# Reshaping a minibinder against a Desulfosporinus nucleotidyltransferase

A tryptophan on a helix was the most distinctive residue of this site on a putative nucleotidyltransferase from Desulfosporinus. Nearby lay strands, acidic loops and a helical phenylalanine. All structures and binding changes described here came from computation, and none was observed experimentally.

Target sequence: MHTPTTINIIVALLANKAKEIASDKLVKVILYGSYARGDYEEWSDIDVMVLVNGDDQTTKLFEQELWKYCNDLELNYDVVLSVIVKDYNHFQNWKNVLPFYANVQNEGVVVNA

Starting minibinder, 88 residues: MSLEEEAERRLREVYEEFGARSAESIRIYRRLLGFVHKLVRLKPYGMDAEDARKLYRQRVKTYGSASPFARRLLEVIREFMIELFRDQ

Structure prediction before any mutation:
């Protein structure tokens, strides 16, 4: 259904918006899951983790604003985005303990933002 | 029957009950079924209930006003998530 080039465009648009919202607090945008592994299917969601410098309240505000843009992308490209915003220090502290964070780190593709 | 198999059965029952045959309805059904499979795969790897709820809320925002069909599928998934993350 979607080519790898189309998915890369969508994720780049998301990363650019994340930079617009978070500015100097944005650290990384990571594509993970089946699109990062290459074993996606037509109905697969696009898994993205956004790492920012911020406490819980700040990350929630970034996530809410970013999610509004994600809705637009989903409608325009007929895709499903699964976007989670986390504090970067929290991610770094837990990636050696939580297999989920380790997996995001190991299989993930950093999107230049 | 596993939690995953039970959720799949309940989603199929909703699909059959509504007689949903449009391309949009089939797409919604397959994407929400895929979400169940995603949670089953990621929970053993440490996805916690809060992250799962974030993803669920995104789907509610996307599909929750689309149709009674989508809302019923989301209800099944919400109940499935309660059971899947009961140890949280």
């Amino acid at each position: 259904m979607h080519t790898p080039t189309t998915i890369n465009i969508i994720v780049a648009l998301l990363a650019n918006k994340a930079k617009e919202i978070a500015s100097d607090k944005l650290v990384k945008v990571i594509l993970y899951g089946s699109y990062a592994r290459g074993d996606y299917e037509e109905w697969s969601d696009i898994d993205v983790m956004v790492l920012v410098n911020g406490d819980d309240q700040t990350t929630k505000l970034f996530e809410q604003e970013l999610w509004k843009y994600c809705n637009d992308l989903e409608l325009n490209y007929d895709v499903v985005l699964s976007v989670i915003v986390k504090d970067y220090n929290h991610f770094q502290n837990w990636k050696n303990v939580l297999p989920f964070y380790a997996n995001v780190q190991n299989e993930g593709v950093v999107v230049n933002a | 029957m596993s939690l995953e198999e039970e959720a799949e059965r309940r989603l199929r029952e909703v699909y059959e009950e509504f007689g949903a045959r449009s391309a949009e309805s089939i797409r919604i059904y397959r994407r929400l079924l895929g979400f169940v499979h995603k949670l089953v795969r990621l929970k053993p790897y440490g996805m916690d209930a809060e992250d799962a709820r974030k993803l669920y809320r995104q789907r509610v925002k996307t599909y929750g006003s689309a149709s009674p069909f989508a809302r019923r599928l989301l209800e099944v998934i919400r109940e499935f998530m309660i059971e899947l993350f009961r140890d949280q």

Each trial altered the reference, the best design up to that point. Substituted residues always belong to the binder, and the residues they contacted belong to the target.

## 1. Lys38 to Arg and Gln58 to Phe

Lys38, on helix 2, formed salt bridges with the target's Asp45 and Asp47. Gln58, on helix 3, lay against Trp67 and hydrogen-bonded to the Val83 backbone. Replacing both was predicted to be about neutral.

The binder shifted, with Arg38 keeping the Asp47 bridge and Phe58 touching Trp67, Cys70, Asn71 and Glu74. Added packing may have offset lost polar bonds.

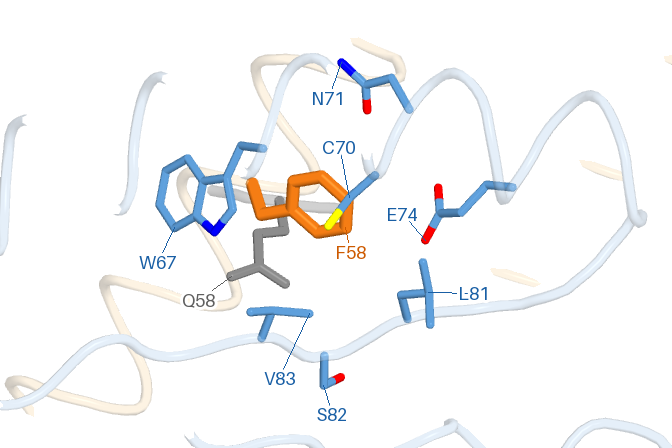
Gln58 to Phe near Trp67, Asn71 and Val83, with the old side chain gray, the new one orange and target residues blue. These views use one predicted model apiece and draw its polar contacts as dashes; a bond that most other predictions lack is treated as absent in the text.

## 2. Arg27 to Gln and Lys38 to Leu

These helix 2 residues both formed salt bridges, Arg27 with Asp78 and Lys38 with Asp45 and Asp47. The variant was predicted to bind worse.

Its placement on the target was uncertain. Removing two positive charges opposite acidic residues was a plausible cause.

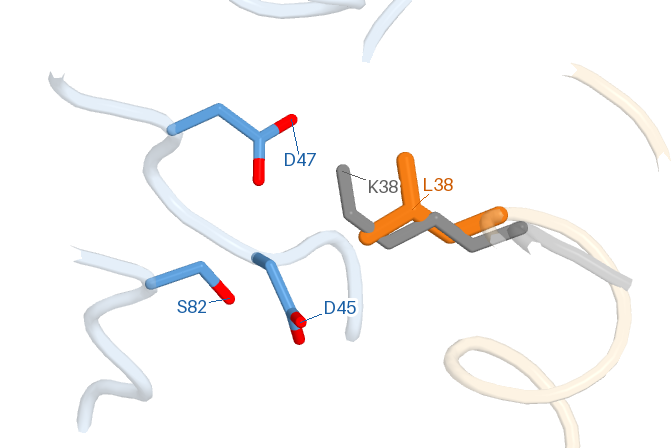
Lys38 to Leu beside the target's Asp45, Asp47 and Ser82.

## 3. Arg41 to Tyr and Thr62 to Asn

Arg41, on helix 2, sat near the like-charged Arg37, while Thr62, on helix 3, hydrogen-bonded to Glu74. Predicted binding was weaker.

No reliable arrangement emerged to explain why. Any relief of charge repulsion was apparently not enough.

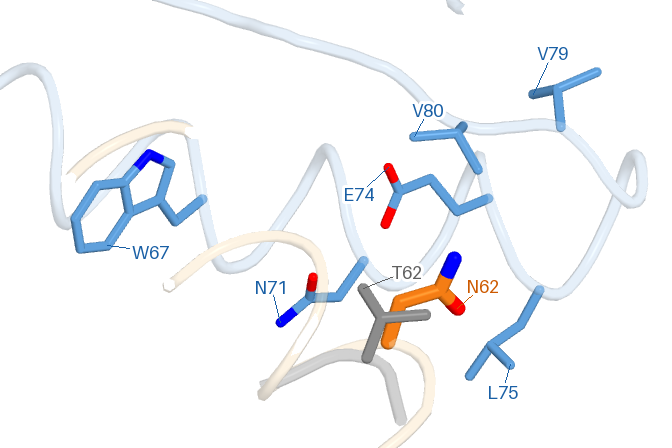
Thr62 to Asn near the target's Trp67, Asn71 and Glu74.

## 4. Arg27 to Thr

This substitution replaced only the partner of Asp78, and predicted binding hardly changed.

Thr27 made no lasting contact, so the salt bridge seemed dispensable. That cast suspicion on Leu38 in trial 2.

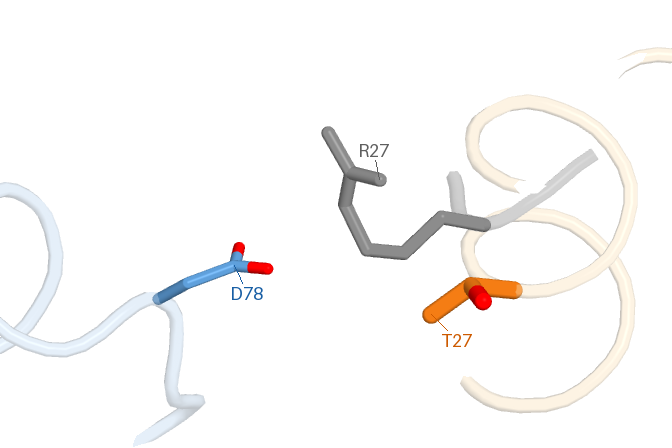
Arg27 to Thr opposite the target's Asp78.

## 5. Arg59 to Leu

From helix 3, Arg59 formed a salt bridge with Asp45 and a hydrogen bond with Ser82. Leucine here was predicted to be deleterious.

The complex could not be modelled with confidence. Leucine can make neither bond, which probably left these polar groups without a partner.

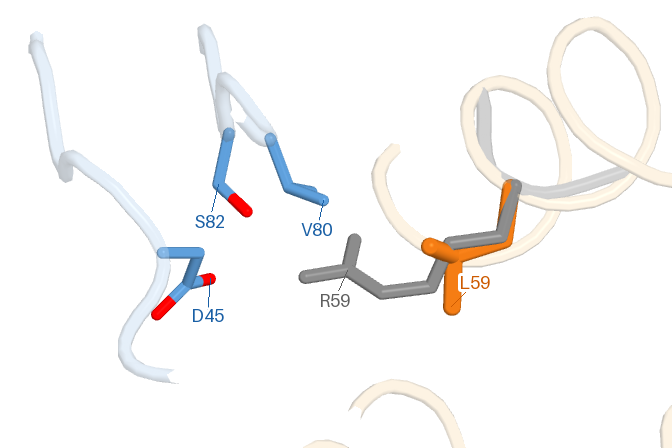
Arg59 to Leu, overlaid on the reference pose, with the target's Asp45, Val80 and Ser82.

## 6. Lys38 to Arg and Leu55 to Ile

Lys38 paired with Asp45 and Asp47, and Leu55, on helix 3, rested on the strand residues Ser82 and Ile84. The result was a predicted loss.

The binder found no dependable position. Since Arg38 had been tolerated in trial 1, Ile55 was the likelier cause, perhaps because it branches closer to the backbone.

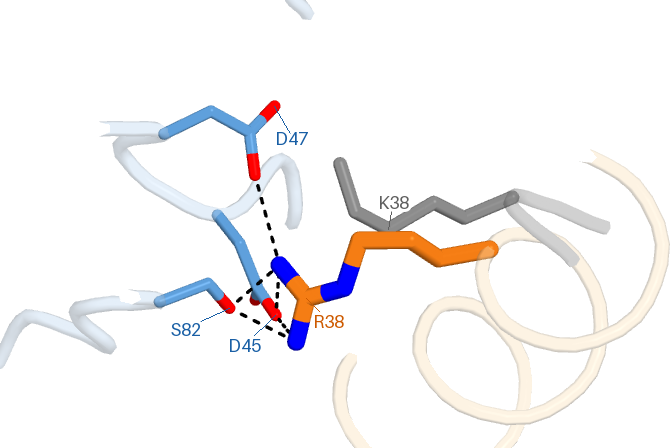
Lys38 to Arg beside the target's Asp45, Asp47 and Ser82.

## 7. Arg27 to His and Leu55 to Tyr

Arg27 had reached Asp78, and Leu55 had covered Ser82 and Ile84. This pair was predicted to bind worse.

The binding geometry was unresolved. Tyrosine may have been too bulky against the strand, although its effect was not separated from the histidine's.

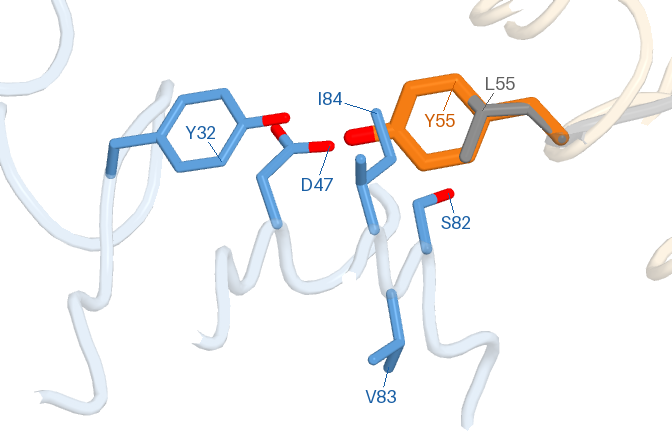
Leu55 to Tyr, overlaid on the reference pose, near the target's Tyr32, Ser82 and Ile84.

## 8. Arg27 to Tyr and Lys54 to His

Arg27 bridged to Asp78. Lys54, on helix 3, bridged to Glu63 but also approached the positive Lys86. With both replaced, predicted binding weakened.

Without a trustworthy model of the complex, neither new ring could be singled out.

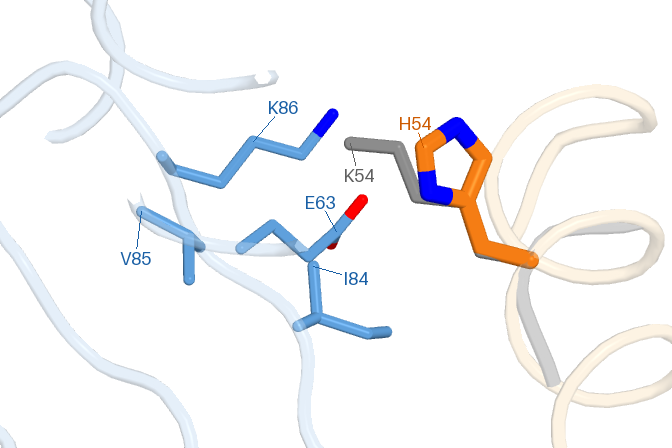
Lys54 to His, overlaid on the reference pose, near the target's Glu63 and Lys86.

## 9. Arg31 to Ile and Lys61 to Gln

Arg31, on helix 2, touched Trp43, Val79 and Val80 and hydrogen-bonded to the Asp78 backbone. Lys61, on helix 3, leaned on Trp67. The modelled interface improved greatly, and this variant became the reference.

Ile31 touched only Val80, and Gln61 stayed on Trp67. A compact hydrophobic group may have suited the valine, and an uncharged one may have been easier to bury beside the tryptophan. Their separate contributions were unknown.

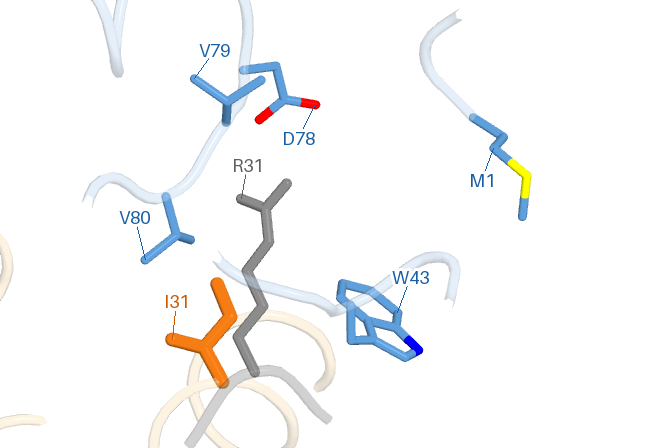
Arg31 to Ile near the target's Trp43, Val79 and Val80.

## 10. Asp51 to Glu

Asp51, on helix 3, touched Ile84, formed a salt bridge with Lys86 and hydrogen-bonded to Tyr101. Lengthening it produced a large predicted loss.

No convincing complex was obtained. The charge was unchanged, so the extra reach may have fitted poorly among this reference's side chains.

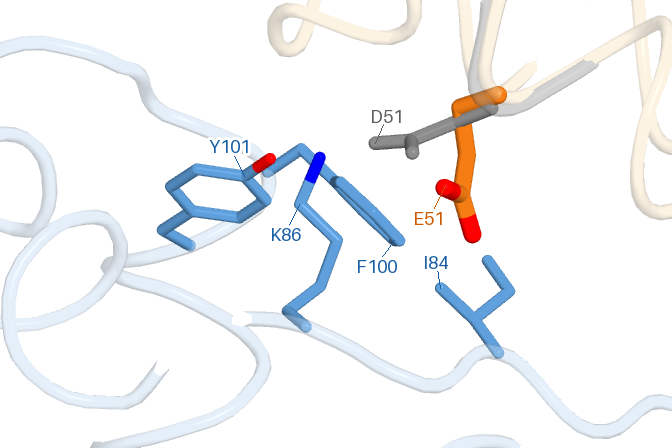
Asp51 to Glu, overlaid on the reference pose, with the target's Ile84, Lys86, Phe100 and Tyr101.

## 11. Lys54 to Ser

Lys54 lay against Glu63 and formed a salt bridge with it. With serine, predicted binding was much stronger, and the substitution was carried forward.

Ser54 only grazed Glu63 and Trp67. Elsewhere, the binder's Gln61 gained a hydrogen bond to the Gln64 backbone and its Thr62 met Asn71, while its Asp51 left Ile84. A small side chain possibly let helix 3 settle better, which would also fit the loss seen with histidine in trial 8.

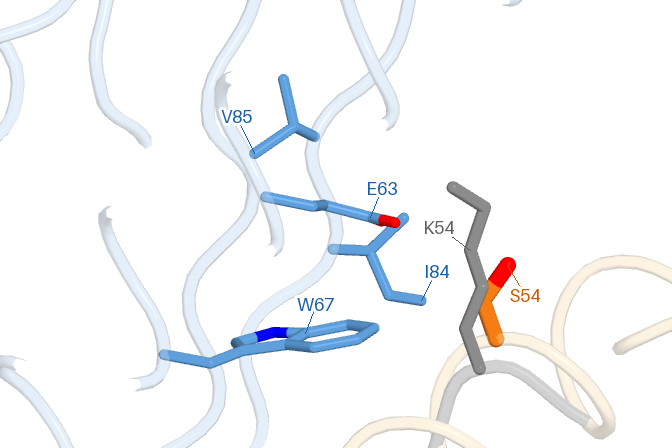
Lys54 to Ser near the target's Glu63 and Trp67.

## 12. Leu55 to Met

Leu55 still spanned Ser82 and Ile84. The methionine variant was predicted to bind far worse.

Met55 kept only Ile84, and the binder's Arg59 and Gln61 lost their hydrogen bonds to Ser82 and Gln64. Together with the isoleucine and tyrosine variants, this suggested that leucine's shape mattered more than hydrophobicity alone.

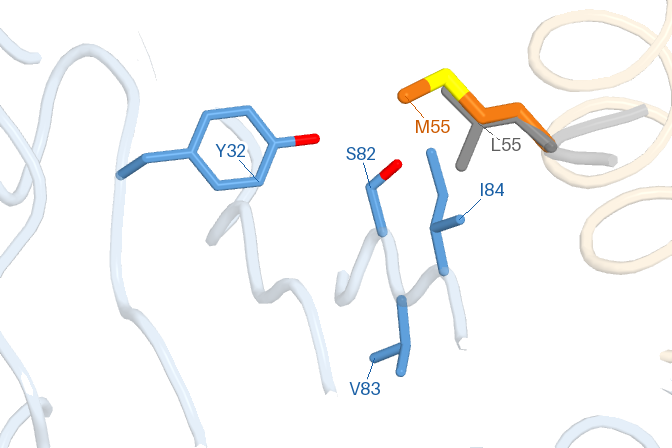
Leu55 to Met against the target's Ser82 and Ile84.

## 13. Thr62 to Arg

Thr62 now rested against Asn71. Arginine was predicted to be roughly neutral, and the reference stayed.

Arg62 formed a salt bridge with Glu74, while the binder's Gln61 traded its Gln64 hydrogen bond for one to Asn71. These and other small exchanges apparently cancelled out.

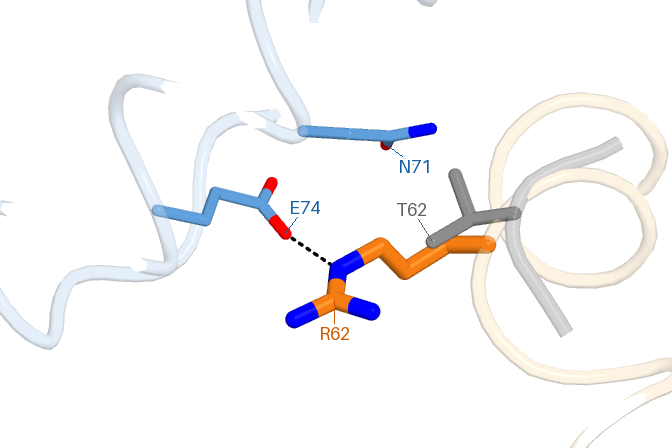
Thr62 to Arg beside the target's Asn71 and Glu74.

## 14. Gln58 to Ile and Gln61 to Leu

Both glutamines lay on Trp67 and hydrogen-bonded to target backbone, Gln58 at Leu81 and Val83, Gln61 at Gln64. The modelled interface deteriorated sharply.

Both replacements still touched Trp67, and Ile58 also met Ser82 and Val83, but the hydrogen bonds were gone. Aliphatic packing seemingly could not compensate, whereas the larger Phe58 in trial 1 may have done so.

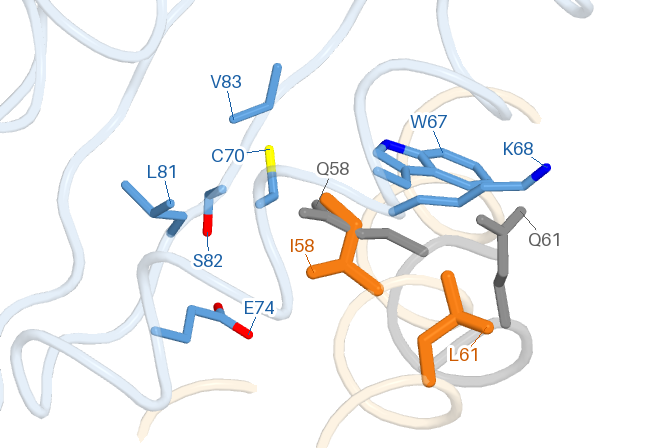
Gln58 to Ile and Gln61 to Leu around the target's Trp67, Leu81 and Val83.

## 15. Asp51 to Glu and Gln61 to Met

Asp51 engaged Lys86, Phe100 and Tyr101, while Gln61 touched Trp67 and bonded to the Gln64 backbone. The pair was predicted to be deleterious.

Glu51 kept Lys86 and Phe100 and added Ile84, but lost the Tyr101 hydrogen bond. Met61 kept only Trp67. Either missing bond could have contributed.

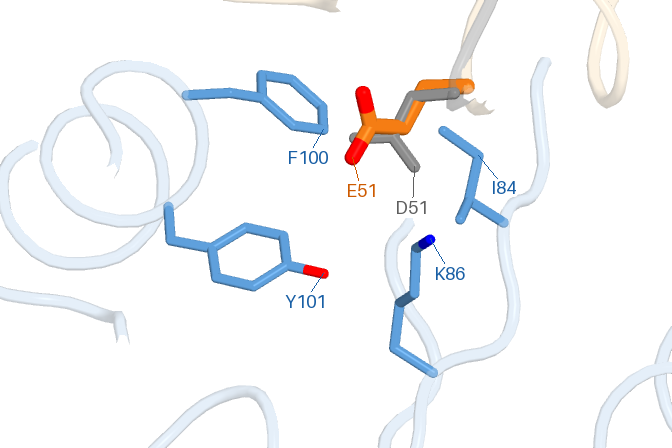
Asp51 to Glu among the target's Ile84, Lys86, Phe100 and Tyr101.

## 16. Met47 to Ala and Asp51 to Glu

Met47, in the loop before helix 3, lay on Phe100, which Asp51 also touched along with Lys86 and Tyr101. This combination gave a predicted gain and became the reference.

Ala47 still touched Phe100, and Glu51 packed against Ile84 and Phe100 while bridging to Lys86. Trimming the methionine may have made room for the glutamate, which would explain its poorer showing in trials 10 and 15. Ala47 was never tested alone.

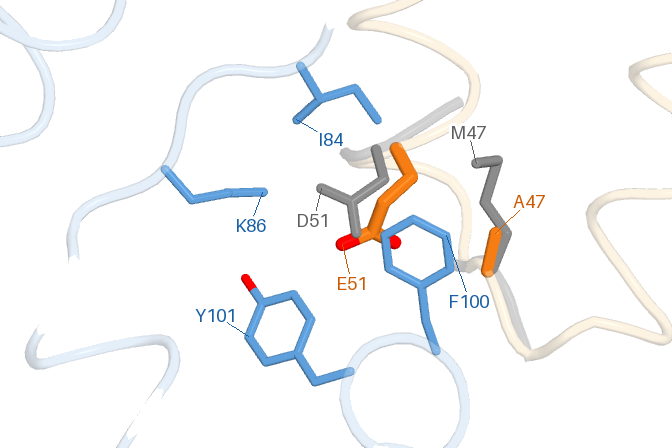
Met47 to Ala and Asp51 to Glu near the target's Ile84, Lys86 and Phe100.

## What the predictions favored

The best design came from trial 16 and carried Ile31, Ala47, Glu51, Ser54 and Gln61. It was predicted to bind far better than the starting minibinder, with a confidently modelled interface.

Final sequence: MSLEEEAERRLREVYEEFGARSAESIRIYRILLGFVHKLVRLKPYGADAEEARSLYRQRVQTYGSASPFARRLLEVIREFMIELFRDQ

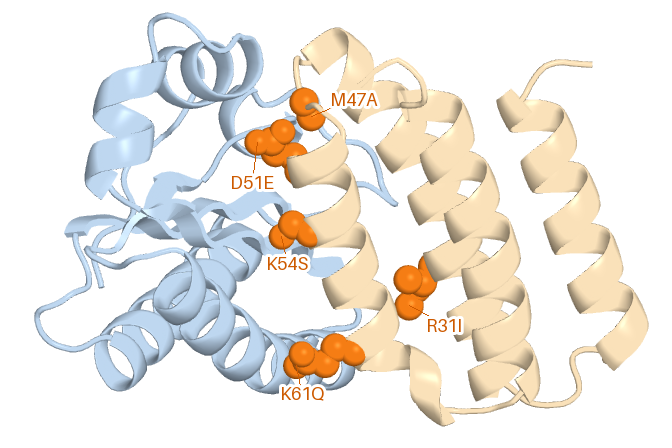
The final complex, with the target pale blue, the binder pale orange and side chains that differ from the start as orange spheres.

Around the target's Trp67, the predictions favored glutamines at binder positions 58 and 61, able both to pack and to hydrogen-bond to backbone, with a small serine at 54. On the strands, they favored Leu55 against Ser82 and Ile84, and Ile31, introduced together with Gln61, against Val80. They also favored a positive residue at 38 facing Asp45 and Asp47, Arg59 reaching Ser82, and an acid at 51 facing Lys86. The binder's Tyr45, never varied, covered the target's Tyr32, Phe100, Asn103 and Glu107.

Salt bridges from positions 27 and 62 made little predicted difference. The changes to avoid were reshaping Leu55, making Arg59 or both glutamines aliphatic, and introducing Glu51 while the binder still carried Met47.